User: My target is a DUF5666 domain-containing protein from Alphaproteobacteria: MTDTPRTRVRTWGLAIVALATAFAQTADAHHSFGKFDMGKLTTLTGTVREFTWANPHTWLIVMVKKANGTTEQWALVGSSPNMMSRWGWNASDIKVGDKVTVDVHPGRDGTAIGAMQTVFTARGKVLGDPAGSTGQALAGGPSQVPTKPQGQPYK

My starting design is a 75-residue minibinder: MRLSNDEIIDLAIAFRRLMKRVTEERARERREREEAGEAGTPEALAYDALMDAIEEAVTDAMIDLFTELLRENRQ

Here is the predicted structure of the unmutated complex.
């Protein structure tokens, strides 16, 4: 009978593995980059609802106010913290409530999920996601990140 | 019956918060082993590598699932 915090974490880990195994059966036919339109770039402007700096992928949720007055949530997938740190990111660069502009590769058929490419932060720092552009870490690294938004404005 | 786009995003946020908590707890456990002089055994390294791979696979599968649910809602 072991009811320690470490035992609870391992139990939750096993439960998540079982759940993921069931979902992996349905997802095996889909490659991860197939859900994003990497030939399309959309510029979002909005307010950060969530920024999750964690392995294996960072996660950025942006609340985007559309021209018709409604608000739409966008879920943006980024690279791992280690990869993004090598490109100049810090976990504190984005905080809940910040206004940001983001170039994203949107989901196919215009779904509100995307691969983030470049984040223009509230304080003026510009941060590129290594996996969001061509997927190639370029020899120049972060110096190849655009200095201003490049996508089509999202309406 | 099917979930709205907002419900799908809310579930995705909840999932990511759960996975972050698991990752943070594992990081704390690694630090405790290091402080106790128990880091770096072959068993500990193998366990951590396995759990890292599982977290990656789970997160990728869940991103794929949420992406597909959002796509289906456009139809």
């Amino acid at each position: 009978m072991t009811d320690t915090p470490r035992t609870r974490v391992r139990t939750w880990g096993l439960a998540i593995v079982a759940l993921a195994t069931a979902f992996a059966q349905t997802a095996d036919a889909h490659h991860s980059f197939g859900k994003f339109d990497m030939g399309k770039l959309t510029t979002l402007t909005g307010t950060v609802r969530e920024f999750t700096w964690a392995n294996p992928h960072t996660w950025l949720i942006v609340m985007v106010k559309k021209a018709n007055g409604t608000t739409e949530q966008w879920a943006l997938v980024g690279s791992s913290p280690n990869m993004m740190s090598r490109w100049g990111w810090n976990a504190s660069d984005i905080k809940v409530g910040d206004k940001v502009t983001v170039d994203v590769h949107p989901g196919r058929d215009g779904t509100a999920i995307g691969a983030m490419q470049t984040v223009f932060t509230a304080r003026g720092k510009v941060l590129g996601d290594p996996a969001g552009s061509t997927g190639q870490a370029l020899a120049g690294g972060p110096s190849q990140v655009p200095t201003k938004p490049q996508g089509q404005p999202y309406k | 019956m099917r979930l709205s786009n907002d419900e799908i995003i809310d579930l995705a946020i909840a999932f990511r918060r759960l996975m972050k908590r698991v990752t943070e707890e594992r990081a704390r456990e690694r630090r405790e082993r290091e402080e106790a002089g128990e880091a770096g055994t072959p068993e500990a390294l193998a366990y951590d590598a396995l759990m890292d791979a599982i977290e990656e696979a789970v997160t990728d599968a869940m991103i794929d699932l949420f992406t597909e649910l959002l796509r289906e809602n456009r139809q």

How does it sit on the target?

Advisor: It lays two helices across the target's strands and loops. On helix 1, Ile13 rests against target Arg49, Glu50 and Ile61, while Asp10 and Arg17 form salt bridges with target Arg49 and Glu50, respectively. Helix 2 runs past target Pro56, Trp59 and Val77 toward the loop holding Asp109. Every structure and binding verdict here comes from computation, not measurement. I'll compare each variant with the parent, meaning the best design so far.

User: Is the binder improved by I13E, which replaces that isoleucine lying against target Arg49, Glu50 and Ile61?

Advisor: It appears not; predicted binding worsens sharply. The variant has no reliable modelled pose. Glutamate probably spoils a close hydrophobic fit and brings negative charge near target Glu50. Ile13 stays.

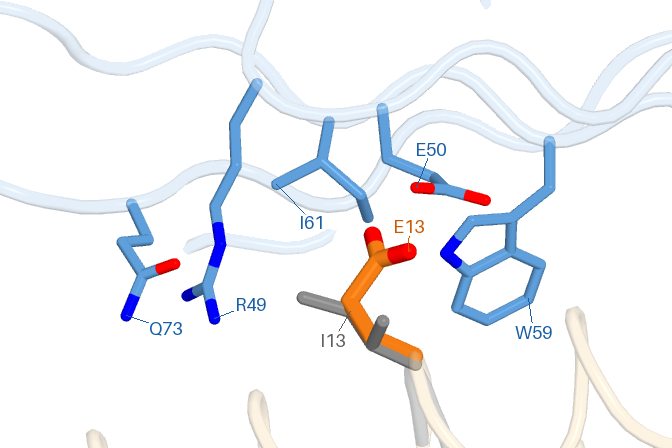
I13E laid onto the parent's pose, with the old side chain gray, the new one orange, and target Arg49, Glu50 and Ile61 among the residues in blue. The close-ups each come from a single predicted structure, whose polar contacts are dashed; the text counts only contacts that most of the models share.

User: Ile54 on helix 2 grazes target Val17. Describe how the I54F variant binds compared with the parent.

Advisor: It is predicted to bind much as the parent does. The pose shifts and Phe54 finds no lasting partner, so the extra bulk seems unused. Neutral variants like this aren't carried forward.

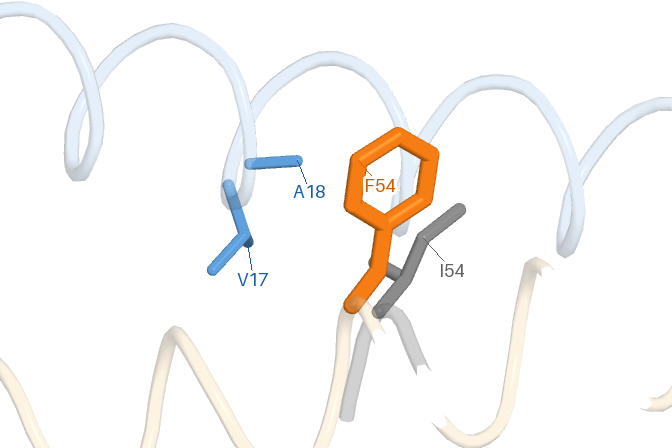
I54F with target Val17 and Ala18.

User: Binder Arg17 pairs with target Glu50, and Thr67 on helix 2 touches target Lys35 and Ile113. Would R17H/T67W bind any differently?

Advisor: No, essentially no differently in the prediction. The pose moves, but His17 hydrogen-bonds to Glu50 and Trp67 keeps the threonine's partners, which may explain the even result.

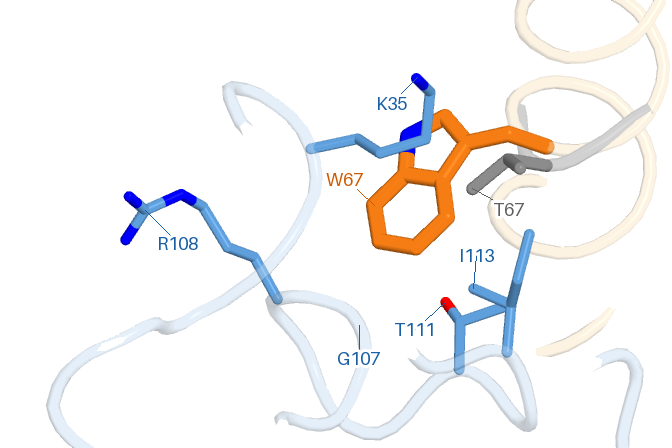
T67W with target Lys35, Thr111 and Ile113, the parent laid onto the new pose.

User: Tyr47 on helix 2 only brushes target Arg10. Is Y47W expected to enhance or reduce affinity?

Advisor: It is expected to do neither. Trp47 just skims target Val9, so the larger ring probably buries little surface.

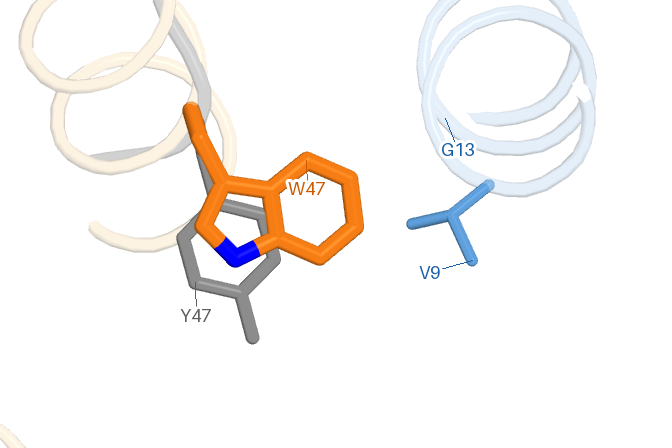
Y47W with target Val9 and Gly13, the parent laid onto the new pose.

User: Thr59 on helix 2 sits against target Pro56. Say we introduce T59F: gain, loss or no real change?

Advisor: A large predicted gain. Phe59 keeps Pro56 and reaches target His57, Trp59 and Val77. Binder Thr23 and Glu56 gain hydrogen bonds to the target's Asn55 backbone and His57, respectively, though binder Thr67 loses its packing. In this background, the ring plausibly covers a largely nonpolar patch beyond threonine's reach. This becomes the parent.

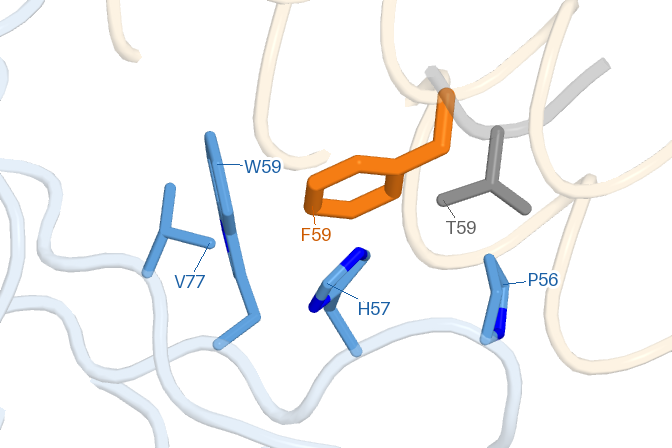
T59F with target Pro56, His57, Trp59 and Val77.

User: Arg16 on helix 1 lies against target Thr52 and Trp59 and hydrogen-bonds to the backbone of target Ala54, Asn55 and His57. Does R16A improve the binder?

Advisor: It appears not; predicted binding is unchanged. Ala16 gives up those hydrogen bonds but still touches Thr52 and Trp59. Arginine's bonds may only repay the cost of ordering and desolvating a long, charged side chain. The parent stands.

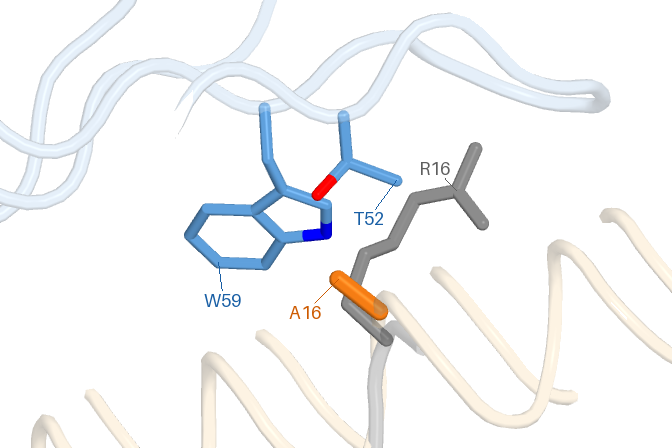
R16A with target Thr52 and Trp59, the parent laid onto the new pose.

User: Thr23 on helix 1 hydrogen-bonds to target Asn55's backbone, and Leu70 on helix 2 touches target Thr111 and Ile113. Describe how R16A/T23N/L70M binds compared with the parent.

Advisor: It is predicted to bind more tightly and becomes the parent. Asn23 keeps the hydrogen bond and adds target Ala54, Met70 adds target Ala112, and Ala16 retains its packing. The backbone of binder Ala12 also bonds to target Trp59. Closer fit against the loops may help, but the credit can't be divided; R16A alone is neutral.

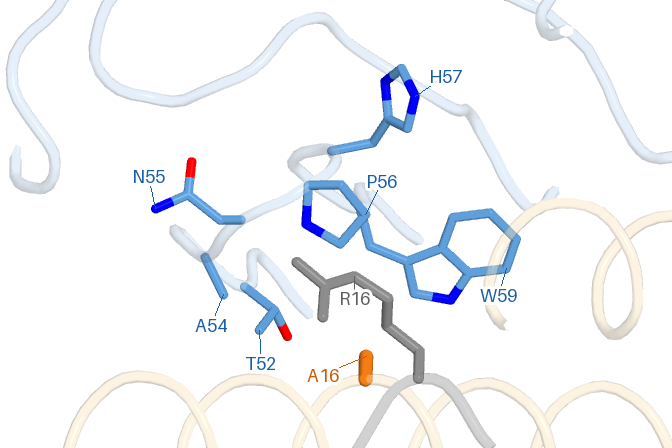
R16A with target Thr52, Ala54, Asn55, His57 and Trp59.

User: Leu50 on helix 2 leans on target Val17. Would L50A change binding?

Advisor: No, the predicted binding is essentially the same. Ala50 has no stable contact, and binder Glu38 loses its salt bridge to target Arg6, suggesting that neither interaction contributes much.

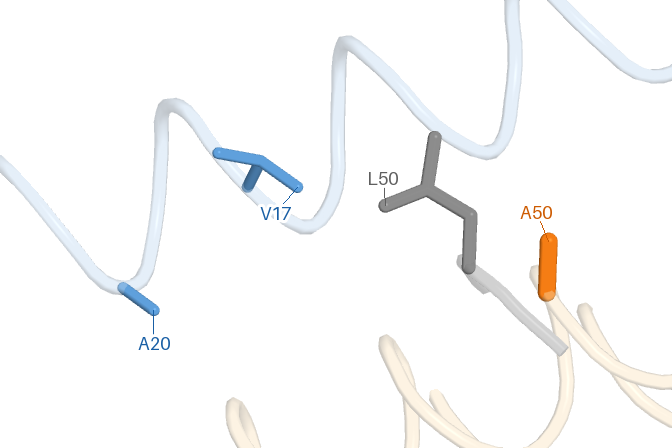
L50A with target Val17 and Ala20.

User: Lys20 on helix 1 touches target Thr52 and Ala54, while Ala57 on helix 2 has no consistent partner. Should K20E/A57E enhance or reduce affinity?

Advisor: Neither is expected. Glu20 keeps only Thr52, and Glu57 stays free of the target. Both new charges can probably remain in water.

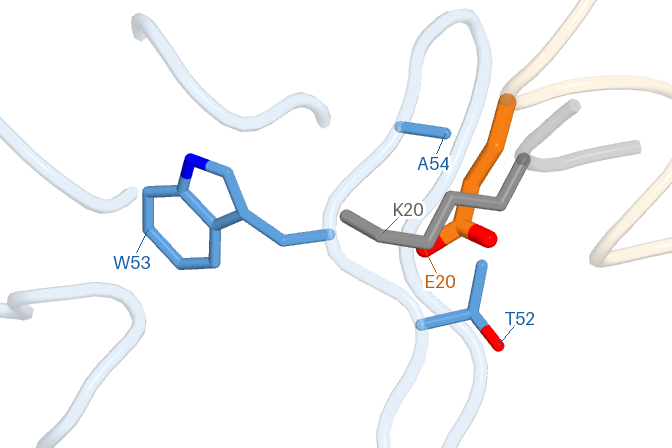
K20E with target Thr52, Trp53 and Ala54.

User: Binder Ala16 meets target Thr52 and Trp59, while binder Leu50 and Ile54 meet target Val17 and Ile16. Say we make A16D/L50Y/I54M: gain, loss or no real change?

Advisor: A predicted loss, so the parent stays. Asp16 keeps its neighbours and hydrogen-bonds to Trp59, which loses its bond to binder Ala12's backbone. Tyr50 and Met54 hold no steady contacts. Since those two positions tolerate other mutations, partly burying the aspartate's charge is a plausible cause, though it isn't isolated.

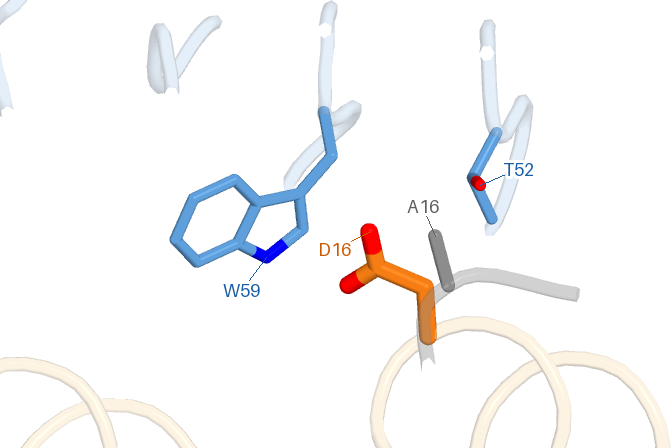
A16D with target Thr52 and Trp59.

User: Asp6 on helix 1 hydrogen-bonds to target Gln73, and Phe66 on helix 2 skims target Trp59 and Ile113. Is D6I/F66M an improvement?

Advisor: It appears not; computed binding stays level. Flexible Met66 settles against both target residues, while Ile6 loses Gln73. The effects may cancel, or both may be small.

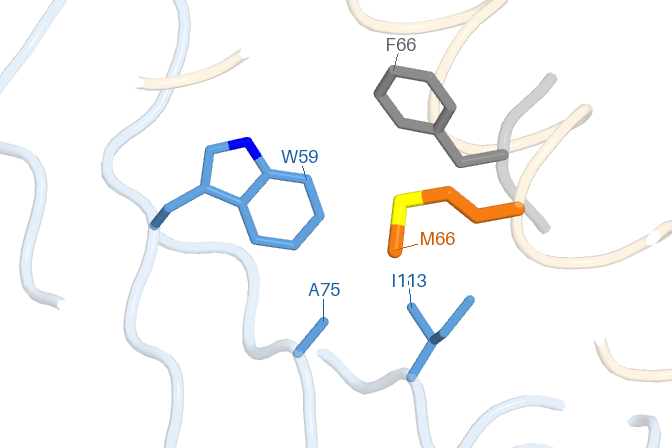
F66M with target Trp59, Ala75 and Ile113.

User: Binder Asp10 forms a salt bridge with target Arg49. How does D10E compare with the parent?

Advisor: It is modelled to bind about equally well. Glu10 keeps the bridge, so this site apparently accommodates either length of acid.

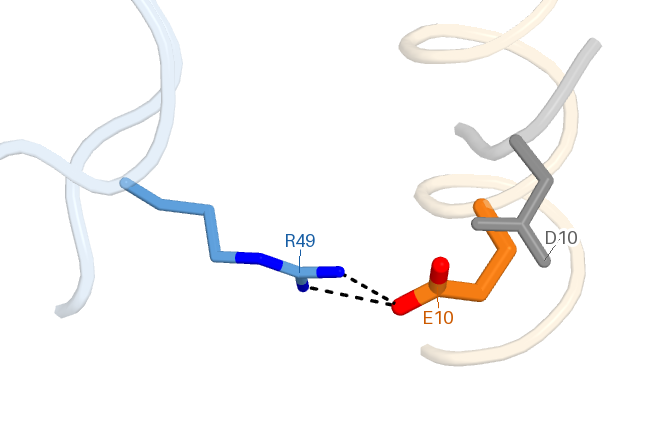
D10E with target Arg49.

User: Glu32 on helix 1 touches target Pro5 and pairs with target Arg8; binder Ile54 rests on target Ile16. Would E32S/I54V bind any differently?

Advisor: No real difference is predicted. Neither shorter side chain holds on to the target, suggesting that contacts with its N-terminal stretch add little.

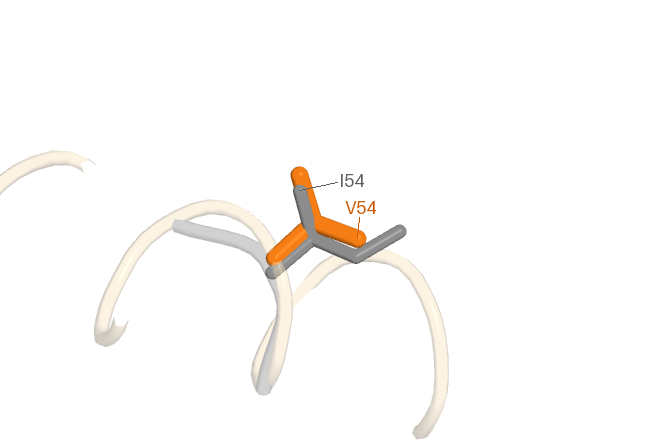
I54V, with the parent laid onto the new pose and no target residue near enough to draw.

User: On helix 2, Glu43 grazes target Arg10, Phe66 grazes target Trp59 and Ile113, and Arg71 lies against target Asp109. Is E43K/F66Y/R71N expected to enhance or reduce affinity?

Advisor: It is expected to reduce it and isn't kept. Lys43 sits near the like charge of target Arg6. Tyr66 contacts target Ala75 and Ile113 and bonds to target Ala112's backbone, while Asn71 bonds to Asp109 and touches target Thr111. Repulsion or the cost of burying a hydroxyl could outweigh the new hydrogen bonds, but no single mutation can be blamed.

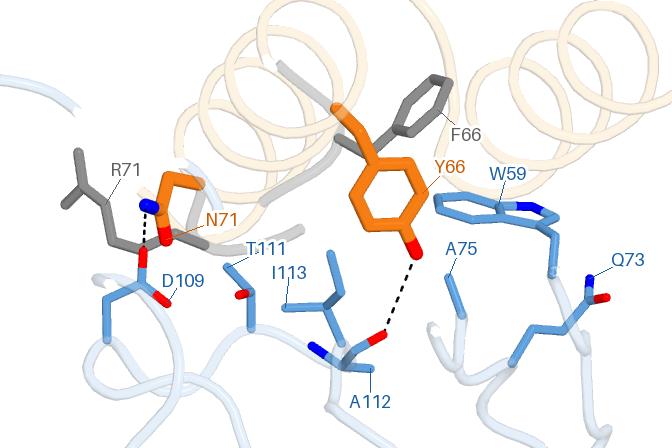
F66Y and R71N with target Ala75, Asp109, Thr111, Ala112 and Ile113.

User: Binder Asp6 bonds to target Gln73, Ile13 fits against target Arg49, Glu50 and Ile61, and Arg71 touches target Asp109. With D6T/I13L/R71M, is there a gain, a loss or no real change?

Advisor: A predicted loss, leaving the parent in place. Thr6 scarcely reaches Gln73, Leu13 retains only Glu50, and Met71 still touches Asp109. Together with I13E, this hints that isoleucine's shape matters as well as its hydrophobicity, although the accompanying mutations may contribute.

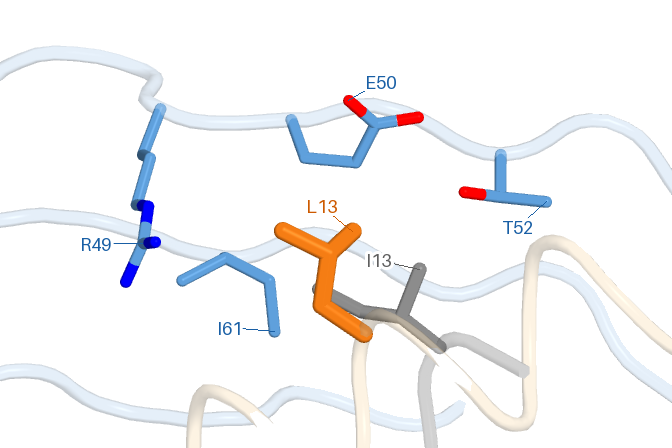
I13L with target Arg49, Glu50, Thr52 and Ile61.

User: Is the binder improved by L50W, enlarging the leucine that meets target Val17?

Advisor: It appears not; predicted binding holds steady. Trp50 still meets Val17. With alanine also neutral, size seems unimportant here.

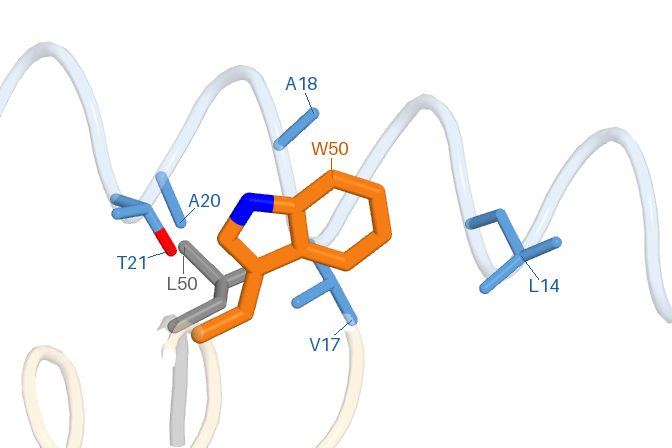
L50W with target Leu14, Val17, Ala20 and Thr21.

User: Binder Arg17 pairs with target Glu50. On helix 2, Glu55 touches target Pro56, and Ile63 touches target Lys35, Trp59 and Val77. Describe how R17Q/E55L/I63T binds.

Advisor: About as the parent does, by prediction. Gln17 hydrogen-bonds to Glu50, Leu55 hardly reaches Pro56, and Thr63 loses Val77. New contacts elsewhere, including a salt bridge from binder Asp60 to target Lys35, may compensate.

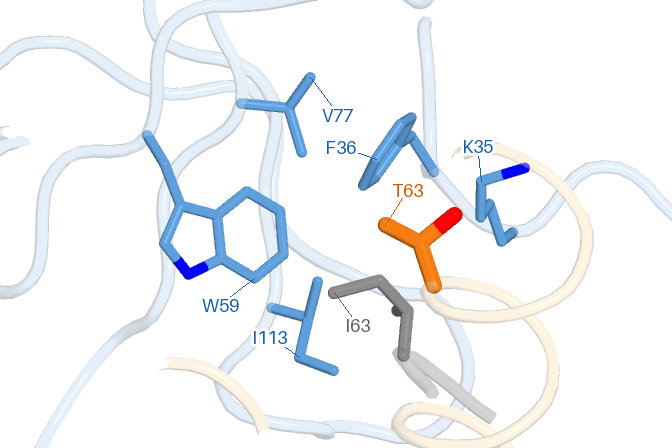
I63T with target Lys35, Trp59 and Val77.

User: Glu38 in the binder's loop forms a salt bridge with target Arg6. Would E38R alter binding?

Advisor: No, essentially no change is predicted. Arg38 has no lasting target contact. The bridge is probably exposed to water, where such pairs often contribute little.

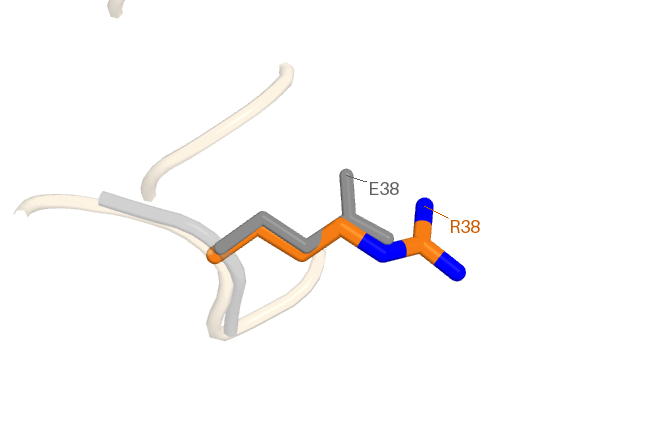
E38R, with the parent laid onto the new pose and no target residue near enough to draw.

User: Binder Phe59 covers target Pro56, His57, Trp59 and Val77, and Arg74 on helix 2 touches target Gly110 and bonds to its backbone. Should F59T/R74Q enhance or reduce affinity?

Advisor: It is expected to enhance it, and this becomes the parent. Thr59 keeps only Pro56, while Gln74 bonds to the backbones of target Asp109 and Gly110. Binder Ile9, Phe15 and Glu56 gain packing with target Trp74, Trp59 and Pro56, respectively. These contacts may make the ring dispensable in this background, but they don't fully explain the gain, and the two mutations aren't tested apart.

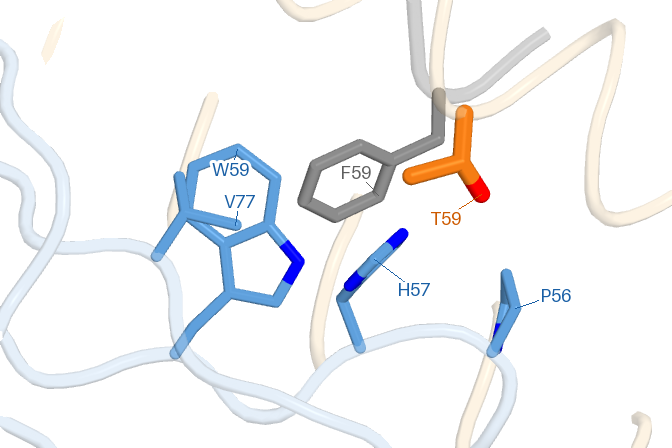
F59T with target Pro56, His57, Trp59 and Val77.

User: Which design comes out best overall?

Advisor: The one carrying R16A/T23N/L70M/R74Q, which is predicted to bind far better than the start. Its sequence is: MRLSNDEIIDLAIAFARLMKRVNEERARERREREEAGEAGTPEALAYDALMDAIEEAVTDAMIDLFTELMRENQQ

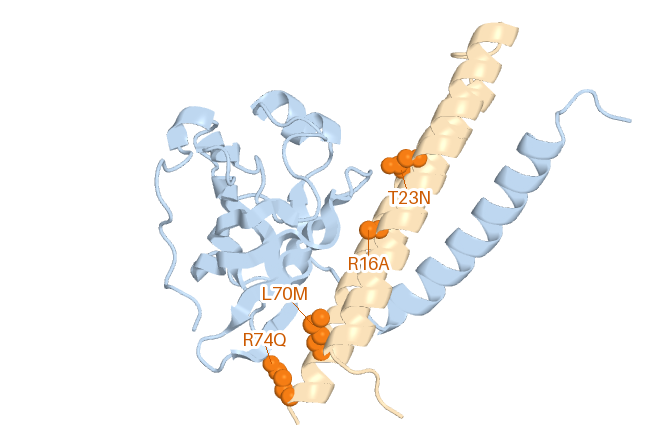
The final complex, with the target pale blue, the binder pale orange and the side chains that differ from the start as orange spheres.

User: What does this target want from a binder?

Advisor: The predictions favor nonpolar packing around target Trp59 and Ile61, bordered by polar contacts. On helix 1, that means isoleucine at 13, with Phe15 and Ala16 against target Trp59. An acid at binder position 10 suits target Arg49, and a hydrogen-bond donor at 17 suits target Glu50. On helix 2, Ile63 and Phe66 also cover target Trp59. Phenylalanine at binder position 59 helps greatly in the starting background, yet the best design has threonine, so its value probably depends on context.

Along the target's loops, the favored binder residues are Asn23 and Gln74, neutral amides that bond to backbone, and flexible Met70, though each is supported only in combination.

The predictions argue against an acid at binder position 13 and, less certainly, against leucine there, aspartate at 16 and the E43K/F66Y/R71N combination. They show no reward for the changes at binder positions 32, 38, 47, 50 and 54, which face the target's N-terminal stretch, and favor preserving the fit over its strands and neighbouring loops.